The target was a DUF2783 domain-containing protein from Pseudomonas.

Target sequence: MPSEYSLSDVLDRMYQNQLSLEAALMELTLHVEAHGHADVGNNVRGALETIGENAGHIKQGLARLKKLP

Starting nanobody, numbered sequentially along the chain: QVQLQESGGGLVQAGGSLRLSCAASGRTFLILMMGWFRKAPGKEREFVAAINLITRKIYYADSVKGRFAFSRDNAKNTVYLQMNSLKPEDTAVYYCVASRDHDIDYDDDDEYNYWGQGTQVTVSS

Modelled complex:
């Protein structure tokens, strides 16, 4: 593993980082919404929806790259 | 690491109601999608309901629309499935599920990373 990094391995790590960032943003979003800032929360959720749509395409591409025996 | 624990299953007469709960523990901040699947003897696993935690959109299988209601307690990392007007056909083991990804095919069981142990719901005629 440390001696070789394929393109699919790199992209998978980037995808996992993106998922972690989205989760972190939601923790902050829930906090600000609980403190009366629903408008800020709605804006973040809208941005995350777009990021998620792109992440879905990335996930499908990664599955195809790993599908071959 | 995320653990899911279901509760609230049991025996109920047709037309009755039950409320299922699913508590998430561990690294729960990773969860962006939560839902319920069920497995009846002799049948394949079936989607019941799910919530996208980003958009707050809730999805239901056609067979349960209007009878089941999905809700979430954000403060407790807990989701609920209120099951009303229960039928014998609803008899199954109900599984709480969760995903790290919020843009998934919500009715595809392969899209969910975490599964609970299941809780039995039995609806007598």
């Amino acid at each position: 593993m440390p001696s070789e990094y394929s393109l699919s391995d790199v992209l998978d790590r980037m995808y996992q980082n993106q998922l972690s960032l989205e989760a972190a943003l939601m923790e902050l979003t829930l906090h600000v919404e609980a403190h009366g800032h629903a408008d800020v929360g709605n804006n973040v959720r809208g941005a995350l929806e777009t990021i998620g749509e792109n992440a879905g395409h990335i996930k499908q591409g990664l599955a195809r790259l790993k599908k071959l025996p | 690491q995320v653990q899911l624990q279901e509760s609230g299953g049991g025996l109920v007469q047709a037309g009755g109601s039950l409320r299922l709960s699913c508590a998430a523990s561990g690294r729960t901040f990773l969860i962006l999608m939560m839902g319920w699947f069920r497995k009846a003897p002799g049948k394949e696993r079936e989607f019941v309901a799910a919530i996208n935690l980003i958009t707050r959109k809730i999805y239901y299988a056609d067979s349960v629309k209007g009878r089941f209601a999905f809700s979430r307690d954000n403060a407790k990392n807990t989701v609920y499935l209120q099951m009303n007007s229960l039928k014998p056909e609803d008899t199954a083991v109900y599984y709480c599920v969760a995903s790290r990804d919020h843009d998934i095919d919500y009715d595809d069981d392969d899209e969910y990373n975490y599964w609970g142990q299941g809780t039995q719901v039995t609806v007598s005629s």

All structures and outcomes described here were predicted by computation, and none was measured.

## Variant 1: T55S

Thr55, in the binder's CDR2, rested against the target's Glu49. Here T55S was predicted to keep binding steady. Serine made the same contact, suggesting that the threonine methyl group added little. The starting design remained the parent for further mutations.

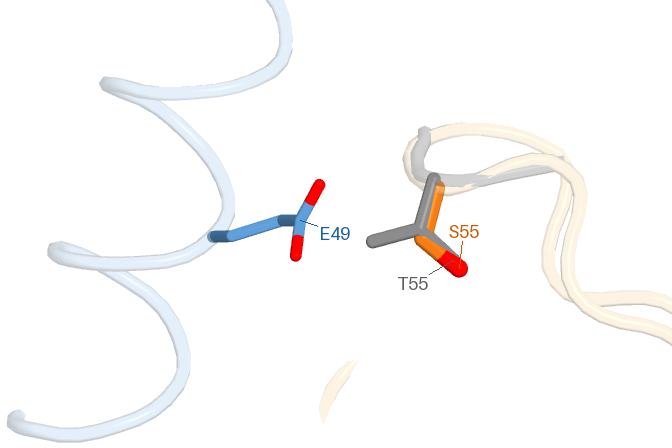
T55S beside Glu49, with the old side chain in gray, the new one in orange and target residues in blue. Only one of the repeated predictions is pictured each time, with dashes for its possible hydrogen bonds; some don't hold up in repeat predictions, and the text doesn't count them.

## Variant 2: D103R

Asp103, in CDR3, lay against the target's Gly52 and hydrogen-bonded to the backbone of Glu53. With D103R, engagement was expected to be preserved, and the parent stayed unchanged.

Arginine formed a salt bridge with target Glu22, contacted Gly52 and Ala55, and made a backbone hydrogen bond to Lys59. Binder Asp101 gained packing against target Tyr15, but binder Leu32 and Ile54 lost theirs against target Met26 and Arg45, respectively. Gains and losses may have cancelled.

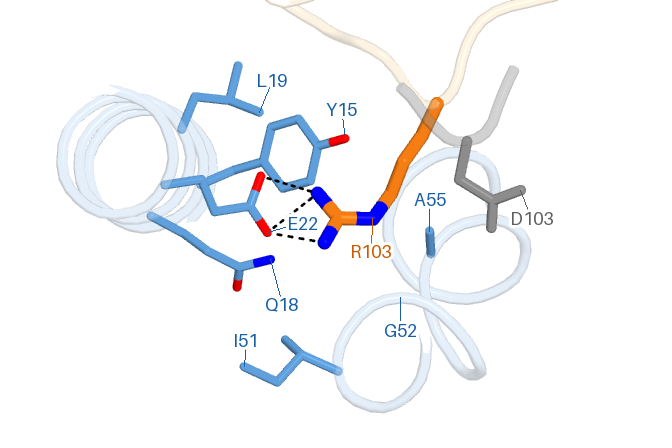
D103R among target residues including Glu22, Gly52 and Ala55.

## Variant 3: L32N

Leu32, in CDR1, packed against the target's Met26. The L32N variant was judged a probable weaker binder and was dropped. Its pose was too uncertain for contacts to be assigned, although a polar amide would plausibly make a poorer partner than leucine for a hydrophobic methionine.

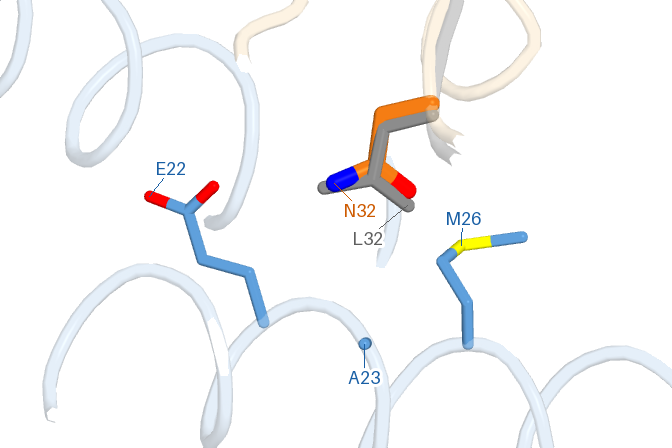
L32N with the target's Glu22, Ala23 and Met26.

## Variant 4: D101S

Asp101, in CDR3, hydrogen-bonded to the target's Tyr15 and leaned on Leu19. Here D101S left predicted binding about level, and it was not adopted. Serine only grazed those residues, and binder His102 lost its hydrogen bond to target Glu22. The contacts did not explain why these losses were tolerated.

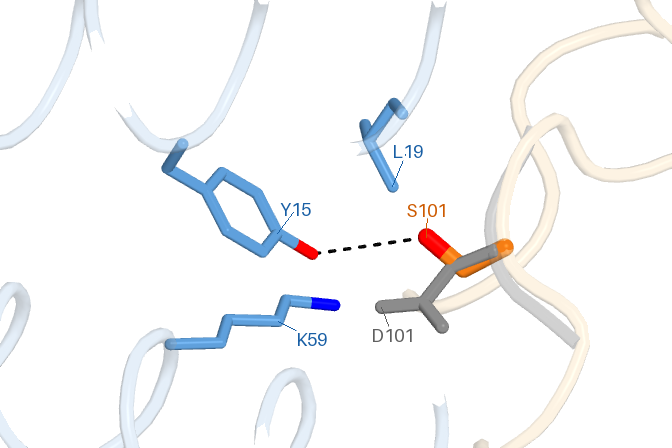
D101S with the target's Tyr15, Leu19 and Lys59.

## Variant 5: R100K

Arg100, in CDR3, hydrogen-bonded to the target's Gln16 and Ser20 and lay along Leu19. A binder carrying R100K was predicted to engage the target about as well, so arginine stayed. Lysine kept the positive charge but merely brushed Gln16 and Leu19, implying that the hydrogen bonds were dispensable in this parent.

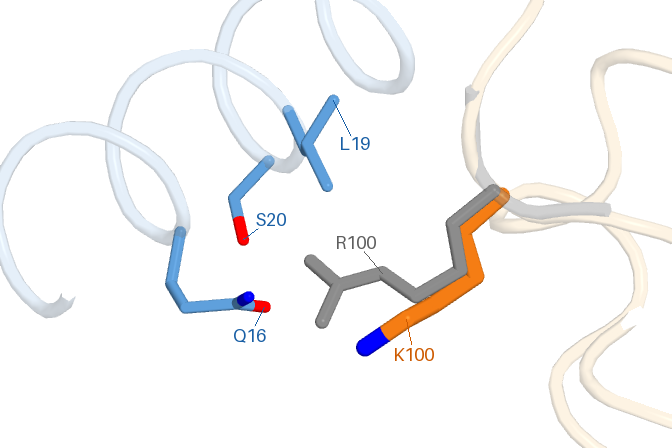
R100K with the target's Gln16, Leu19 and Ser20.

## Variant 6: I54V

Ile54, in CDR2, sat against the target's Met26, Arg45 and Leu48, with a backbone hydrogen bond to Arg45. The prediction marked I54V as a probable better binder, and this variant became the parent.

Valine gave up the packing against Arg45 but kept the other contacts, while binder Leu32 gained contact with target Glu22. A side chain shorter by one carbon, yet still hydrophobic, may have let the neighboring loops settle more comfortably.

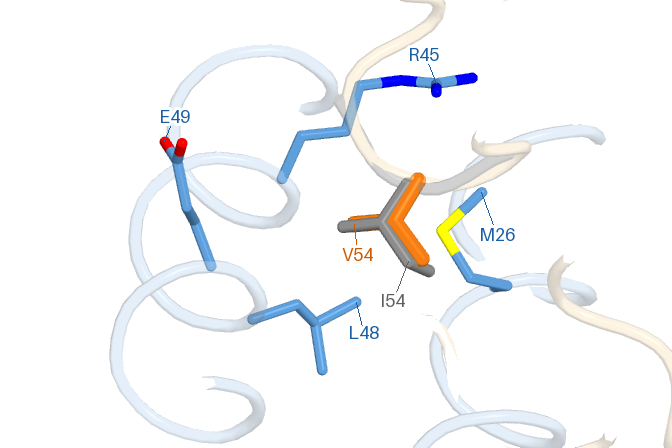
I54V with the target's Met26, Arg45, Leu48 and Glu49.

## Variant 7: T55S

In the new parent, binder Thr55 still contacted the target's Glu49. Here T55S held computed binding steady and was set aside. Serine now scarcely reached Glu49, while binder Val54 picked up contact with target Arg45. Either small hydroxyl side chain appeared adequate.

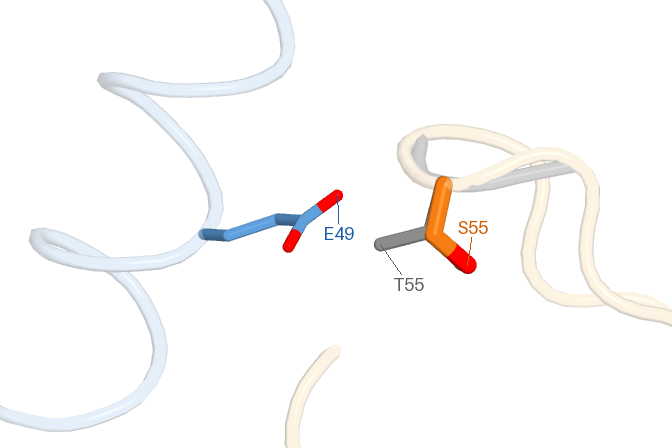
T55S beside the target's Glu49.

## Variant 8: R56Q

Arg56, in CDR2, hydrogen-bonded to the target's Asn42 and lay against Arg45, bringing like charges close together. With R56Q, engagement was expected to be preserved, and the parent was retained. Glutamine still rested on Arg45 but lost the hydrogen bond. Relief from charge repulsion may have offset that loss.

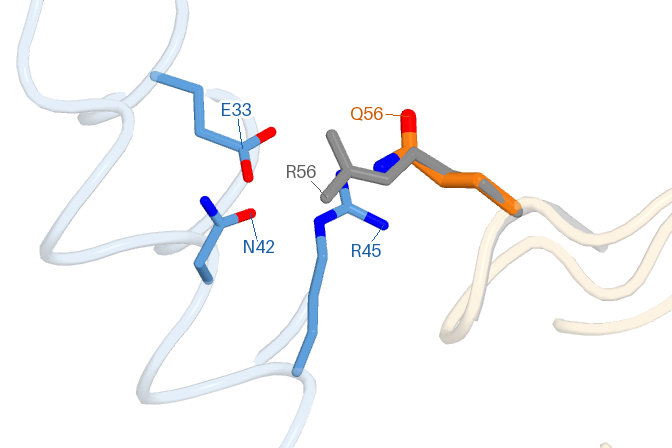
R56Q with the target's Glu33, Asn42 and Arg45.

## Variant 9: L30I

Leu30, in CDR1, made only glancing contact with the target's Ala23. L30I was predicted to be a neutral change and was not kept. Isoleucine touched Ala23 just as lightly, so moving the branch point probably mattered little at the edge of the interface.

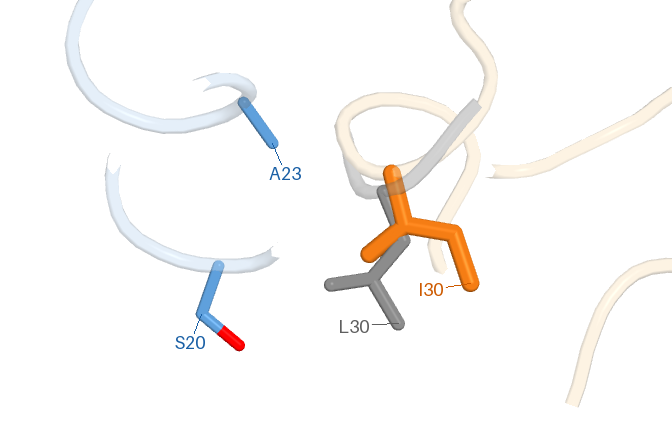
L30I near the target's Ser20 and Ala23.

## Variant 10: L53I

Leu53, in CDR2, made a backbone hydrogen bond to the target's Arg45. Here L53I kept modelled binding level, and leucine stayed. Isoleucine formed the same bond, consistent with a position that contributed mainly through its main chain.

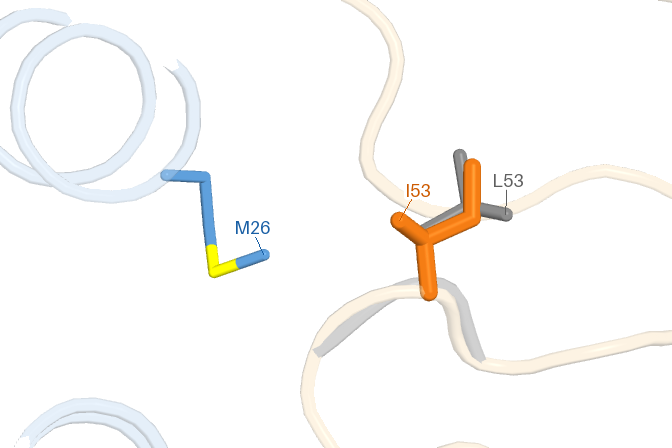
L53I near the target's Met26.

## Variant 11: D103G

Binder Asp103 pressed against the target's Gly52 and Glu53 and hydrogen-bonded to the Glu53 backbone. With D103G, predicted engagement was greatly enhanced. This variant, which also carried I54V, became the parent.

Glycine itself only skimmed target Gly52, Glu53 and Gly56, and the gains appeared elsewhere. Binder Asp101 now packed against target Tyr15 and Ala55, and binder Glu111 gained a backbone hydrogen bond to target Lys59. Glycines leave a helix face flat, and removing the opposing side chain probably let CDR3 lie closer to it. Losing a negative charge near Glu53 may also have helped, although the earlier arginine had removed that charge without a predicted benefit.

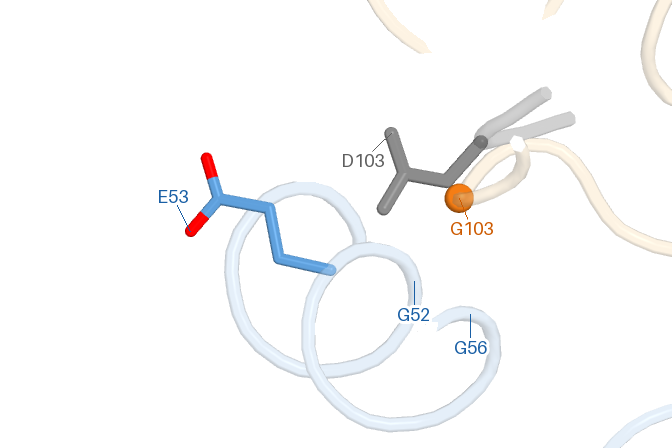
D103G opposite the target's Gly52, Glu53 and Gly56.

## Variant 12: D101Y

Binder Asp101 now hydrogen-bonded to the target's Tyr15 and nestled against Tyr15, Leu19 and Ala55. D101Y was predicted to give a far weaker binder and was discarded.

Tyrosine contacted Tyr15 and Leu19 but lost the hydrogen bond and the Ala55 contact. Binder Glu111 lost its backbone hydrogen bond to target Lys59 and its hydrogen bond to Gln60, and binder Leu32 parted from target Glu22. Binder His102 did gain packing against target Leu48, but the ring was probably too bulky for the closely seated loop.

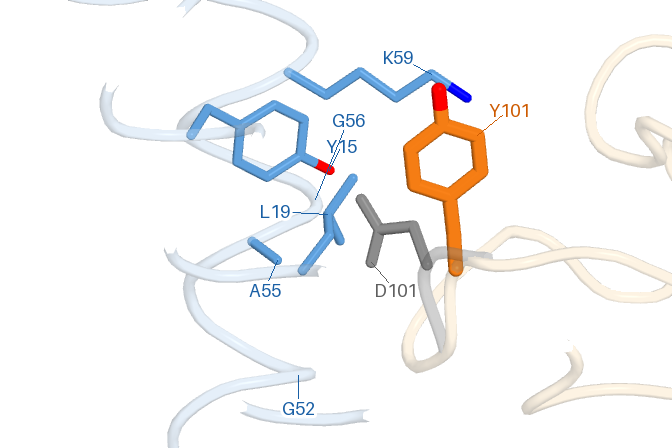
D101Y among target residues including Tyr15, Leu19, Ala55 and Lys59.

## Variant 13: D101I

This mutation put a branched hydrocarbon in place of binder Asp101, the hydrogen-bonding partner of target Tyr15. Here D101I sharply lowered predicted binding, and the parent stood.

Isoleucine retained only the contact with target Leu19. Binder Glu111 lost the same bonds as in the tyrosine variant, and binder Arg100 lost its bond to target Gln16, though binder His102 gained contact with target Glu49. Hydrophobicity apparently could not replace a compact polar group here.

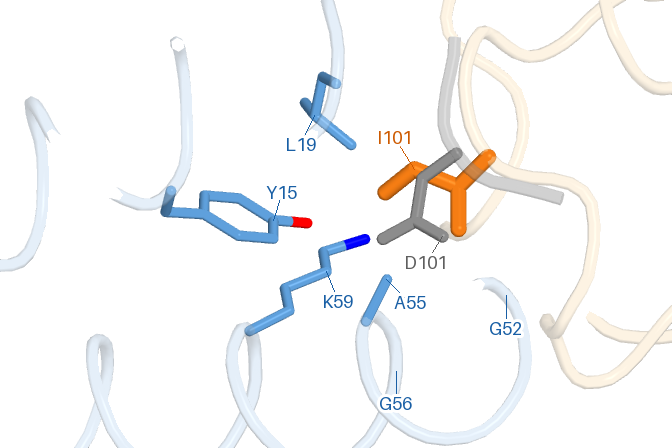
D101I among target residues including Tyr15, Leu19, Ala55 and Lys59.

## Variant 14: V54T

Binder Val54 contacted the target's Met26, Arg45 and Leu48 and made a backbone hydrogen bond to Arg45. With V54T, engagement was expected to be impaired, so valine was kept.

Threonine preserved all but the packing against Arg45, yet CDR3 contacts shifted. Binder Asp101 exchanged its contact with target Ala55 for a salt bridge to Lys59. Binder His102 packed against target Leu48 but lost its bond to that residue's backbone and its contact with Gly52. Since threonine and valine are similar in shape, the likely cost was a hydroxyl placed beside hydrophobic Met26 and Leu48.

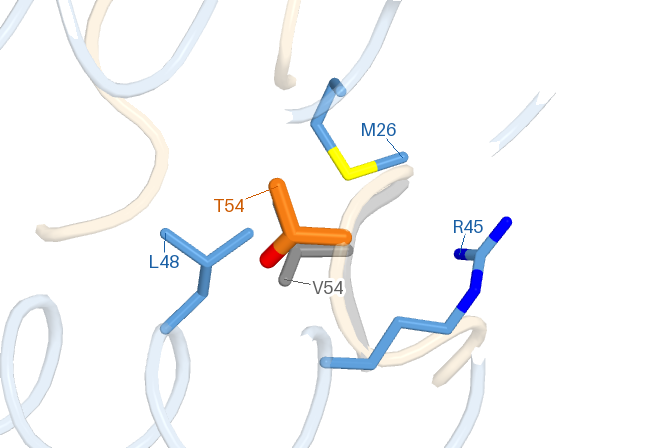
V54T with the target's Met26, Arg45 and Leu48.

## Variant 15: D101S

Serine was tried again at binder Asp101, which in this parent engaged the target's Tyr15, Leu19 and Ala55. D101S was judged a probable weaker binder and was not adopted.

Serine barely reached Leu19. Binder His102 gained contact with target Glu49, but binder Glu111 lost its backbone bond to target Lys59 and its bond to Gln60. The same mutation had looked neutral in the starting design, suggesting that aspartate mattered more once the loop had reseated around Gly103.

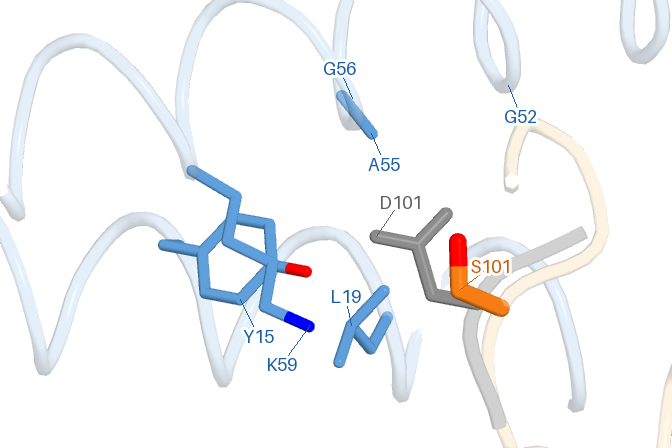
D101S among target residues including Tyr15, Leu19, Ala55 and Lys59.

## Variant 16: L30F

Binder Leu30 still only brushed the target's Ala23. Here L30F kept predicted binding steady, and the parent was unchanged. Phenylalanine grazed target Ser20 as well as Ala23 but settled against neither. This peripheral site seemed to have room for a ring without rewarding it.

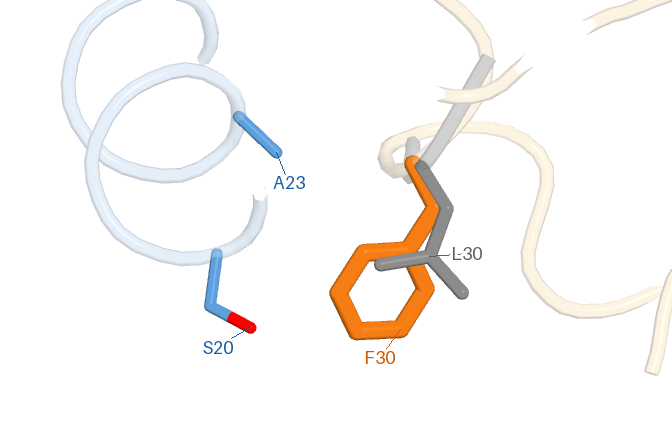
L30F near the target's Ser20 and Ala23.

## Variant 17: N113D

Asn113, in CDR3, lay at the fringe of the interface, just touching the target's Lys59. With N113D, engagement was predicted to be enhanced, and the mutation joined I54V and D103G in the parent.

Aspartate touched Lys59 just as lightly, so direct contacts did not explain the gain. Attraction between the new negative charge and the lysine was a plausible cause, since charges can interact without forming a close salt bridge.

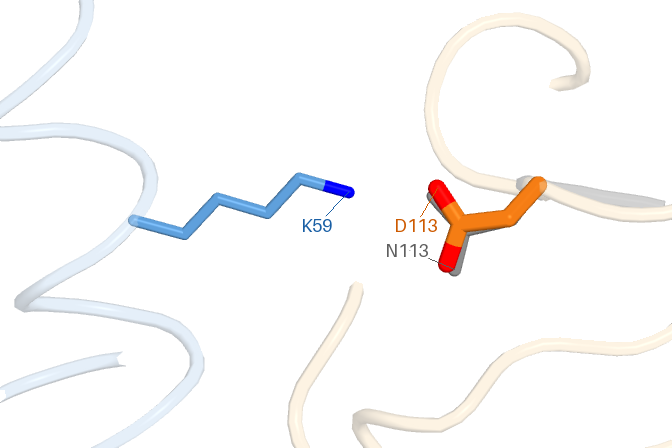
N113D near the target's Lys59.

## Variant 18: G103F

Binder Gly103 lay lightly over the target's Gly52, Glu53 and Gly56. G103F was predicted to give a much poorer binder and was rejected.

Phenylalanine packed against Gly52 and Glu53, but the contacts that had arrived with glycine disappeared. Binder Asp101 lost its packing against target Tyr15 and Ala55, and binder Glu111 lost its backbone bond to target Lys59. The ring probably propped the loop away from the helix, gaining local contact at its neighbors' expense.

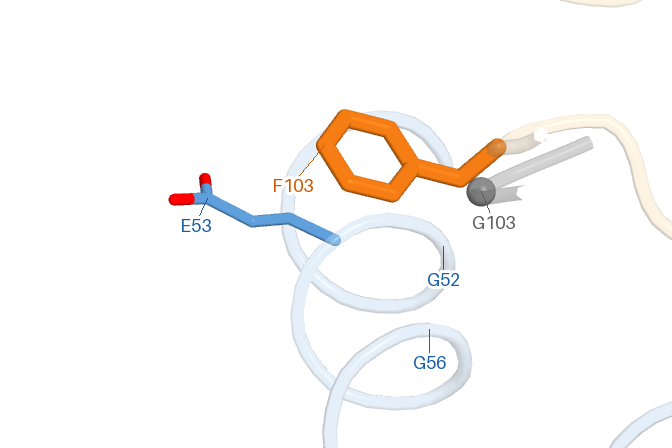
G103F opposite the target's Gly52, Glu53 and Gly56.

## Variant 19: D101Q

Binder Asp101 hydrogen-bonded to the target's Tyr15 and fitted against Tyr15, Leu19 and Ala55. Here D101Q greatly lowered computed binding, and aspartate was retained.

Glutamine reproduced all these contacts, and binder His102 gained packing against target Leu48. However, binder Arg100 lost its hydrogen bond to target Ser20, and binder Glu111 lost its backbone bond to target Lys59. Bonding to Tyr15 was thus apparently insufficient. The short reach of aspartate, its negative charge, or both probably helped to position the loop.

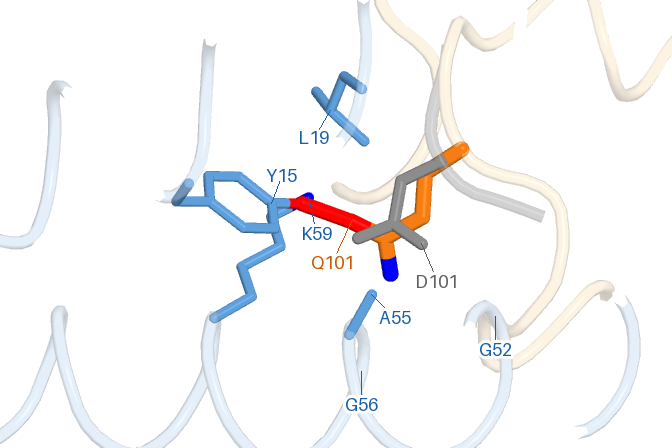
D101Q among target residues including Tyr15, Leu19, Ala55 and Lys59.

## What the predictions favored

The best design carried I54V+D103G+N113D. It had a confidently modelled interface and was predicted to bind far better than the starting nanobody.

Final sequence: QVQLQESGGGLVQAGGSLRLSCAASGRTFLILMMGWFRKAPGKEREFVAAINLVTRKIYYADSVKGRFAFSRDNAKNTVYLQMNSLKPEDTAVYYCVASRDHGIDYDDDDEYDYWGQGTQVTVSS

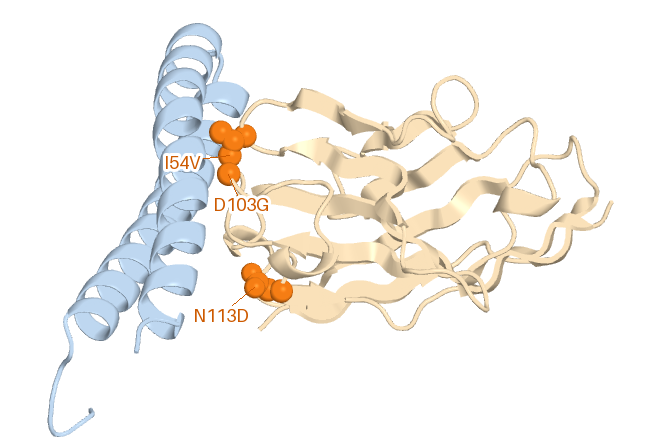
The whole final complex, with the target in pale blue, the binder in pale orange and side chains that differ from the start as orange spheres.

Against this helical surface, the predictions favored a close-lying CDR3. Glycine was preferred at binder position 103, opposite target Gly52 and Gly56, and aspartate at 101, beside target Tyr15, Leu19 and Ala55. Near target Lys59 they favored acidic residues, with binder Glu111 forming a salt bridge and Asp113 nearby. Binder His102 hydrogen-bonded to target Glu22 and the Leu48 backbone, but neither it nor Glu111 was mutated.

Around target Met26, the predictions favored hydrophobic side chains: leucine at binder position 32 and the compact valine at 54. Binder Phe29, also untested, rested against target Ala23 and Glu27. Binder positions 30, 53, 55, 56 and 100 tolerated the substitutions tried without a predicted gain.

The changes to avoid, by these predictions, were polar residues at binder positions 32 and 54, a bulky side chain at 103, and replacement of Asp101 once Gly103 was in place. Extra contact at a single position counted for less than a fit that kept the surrounding loop against the target.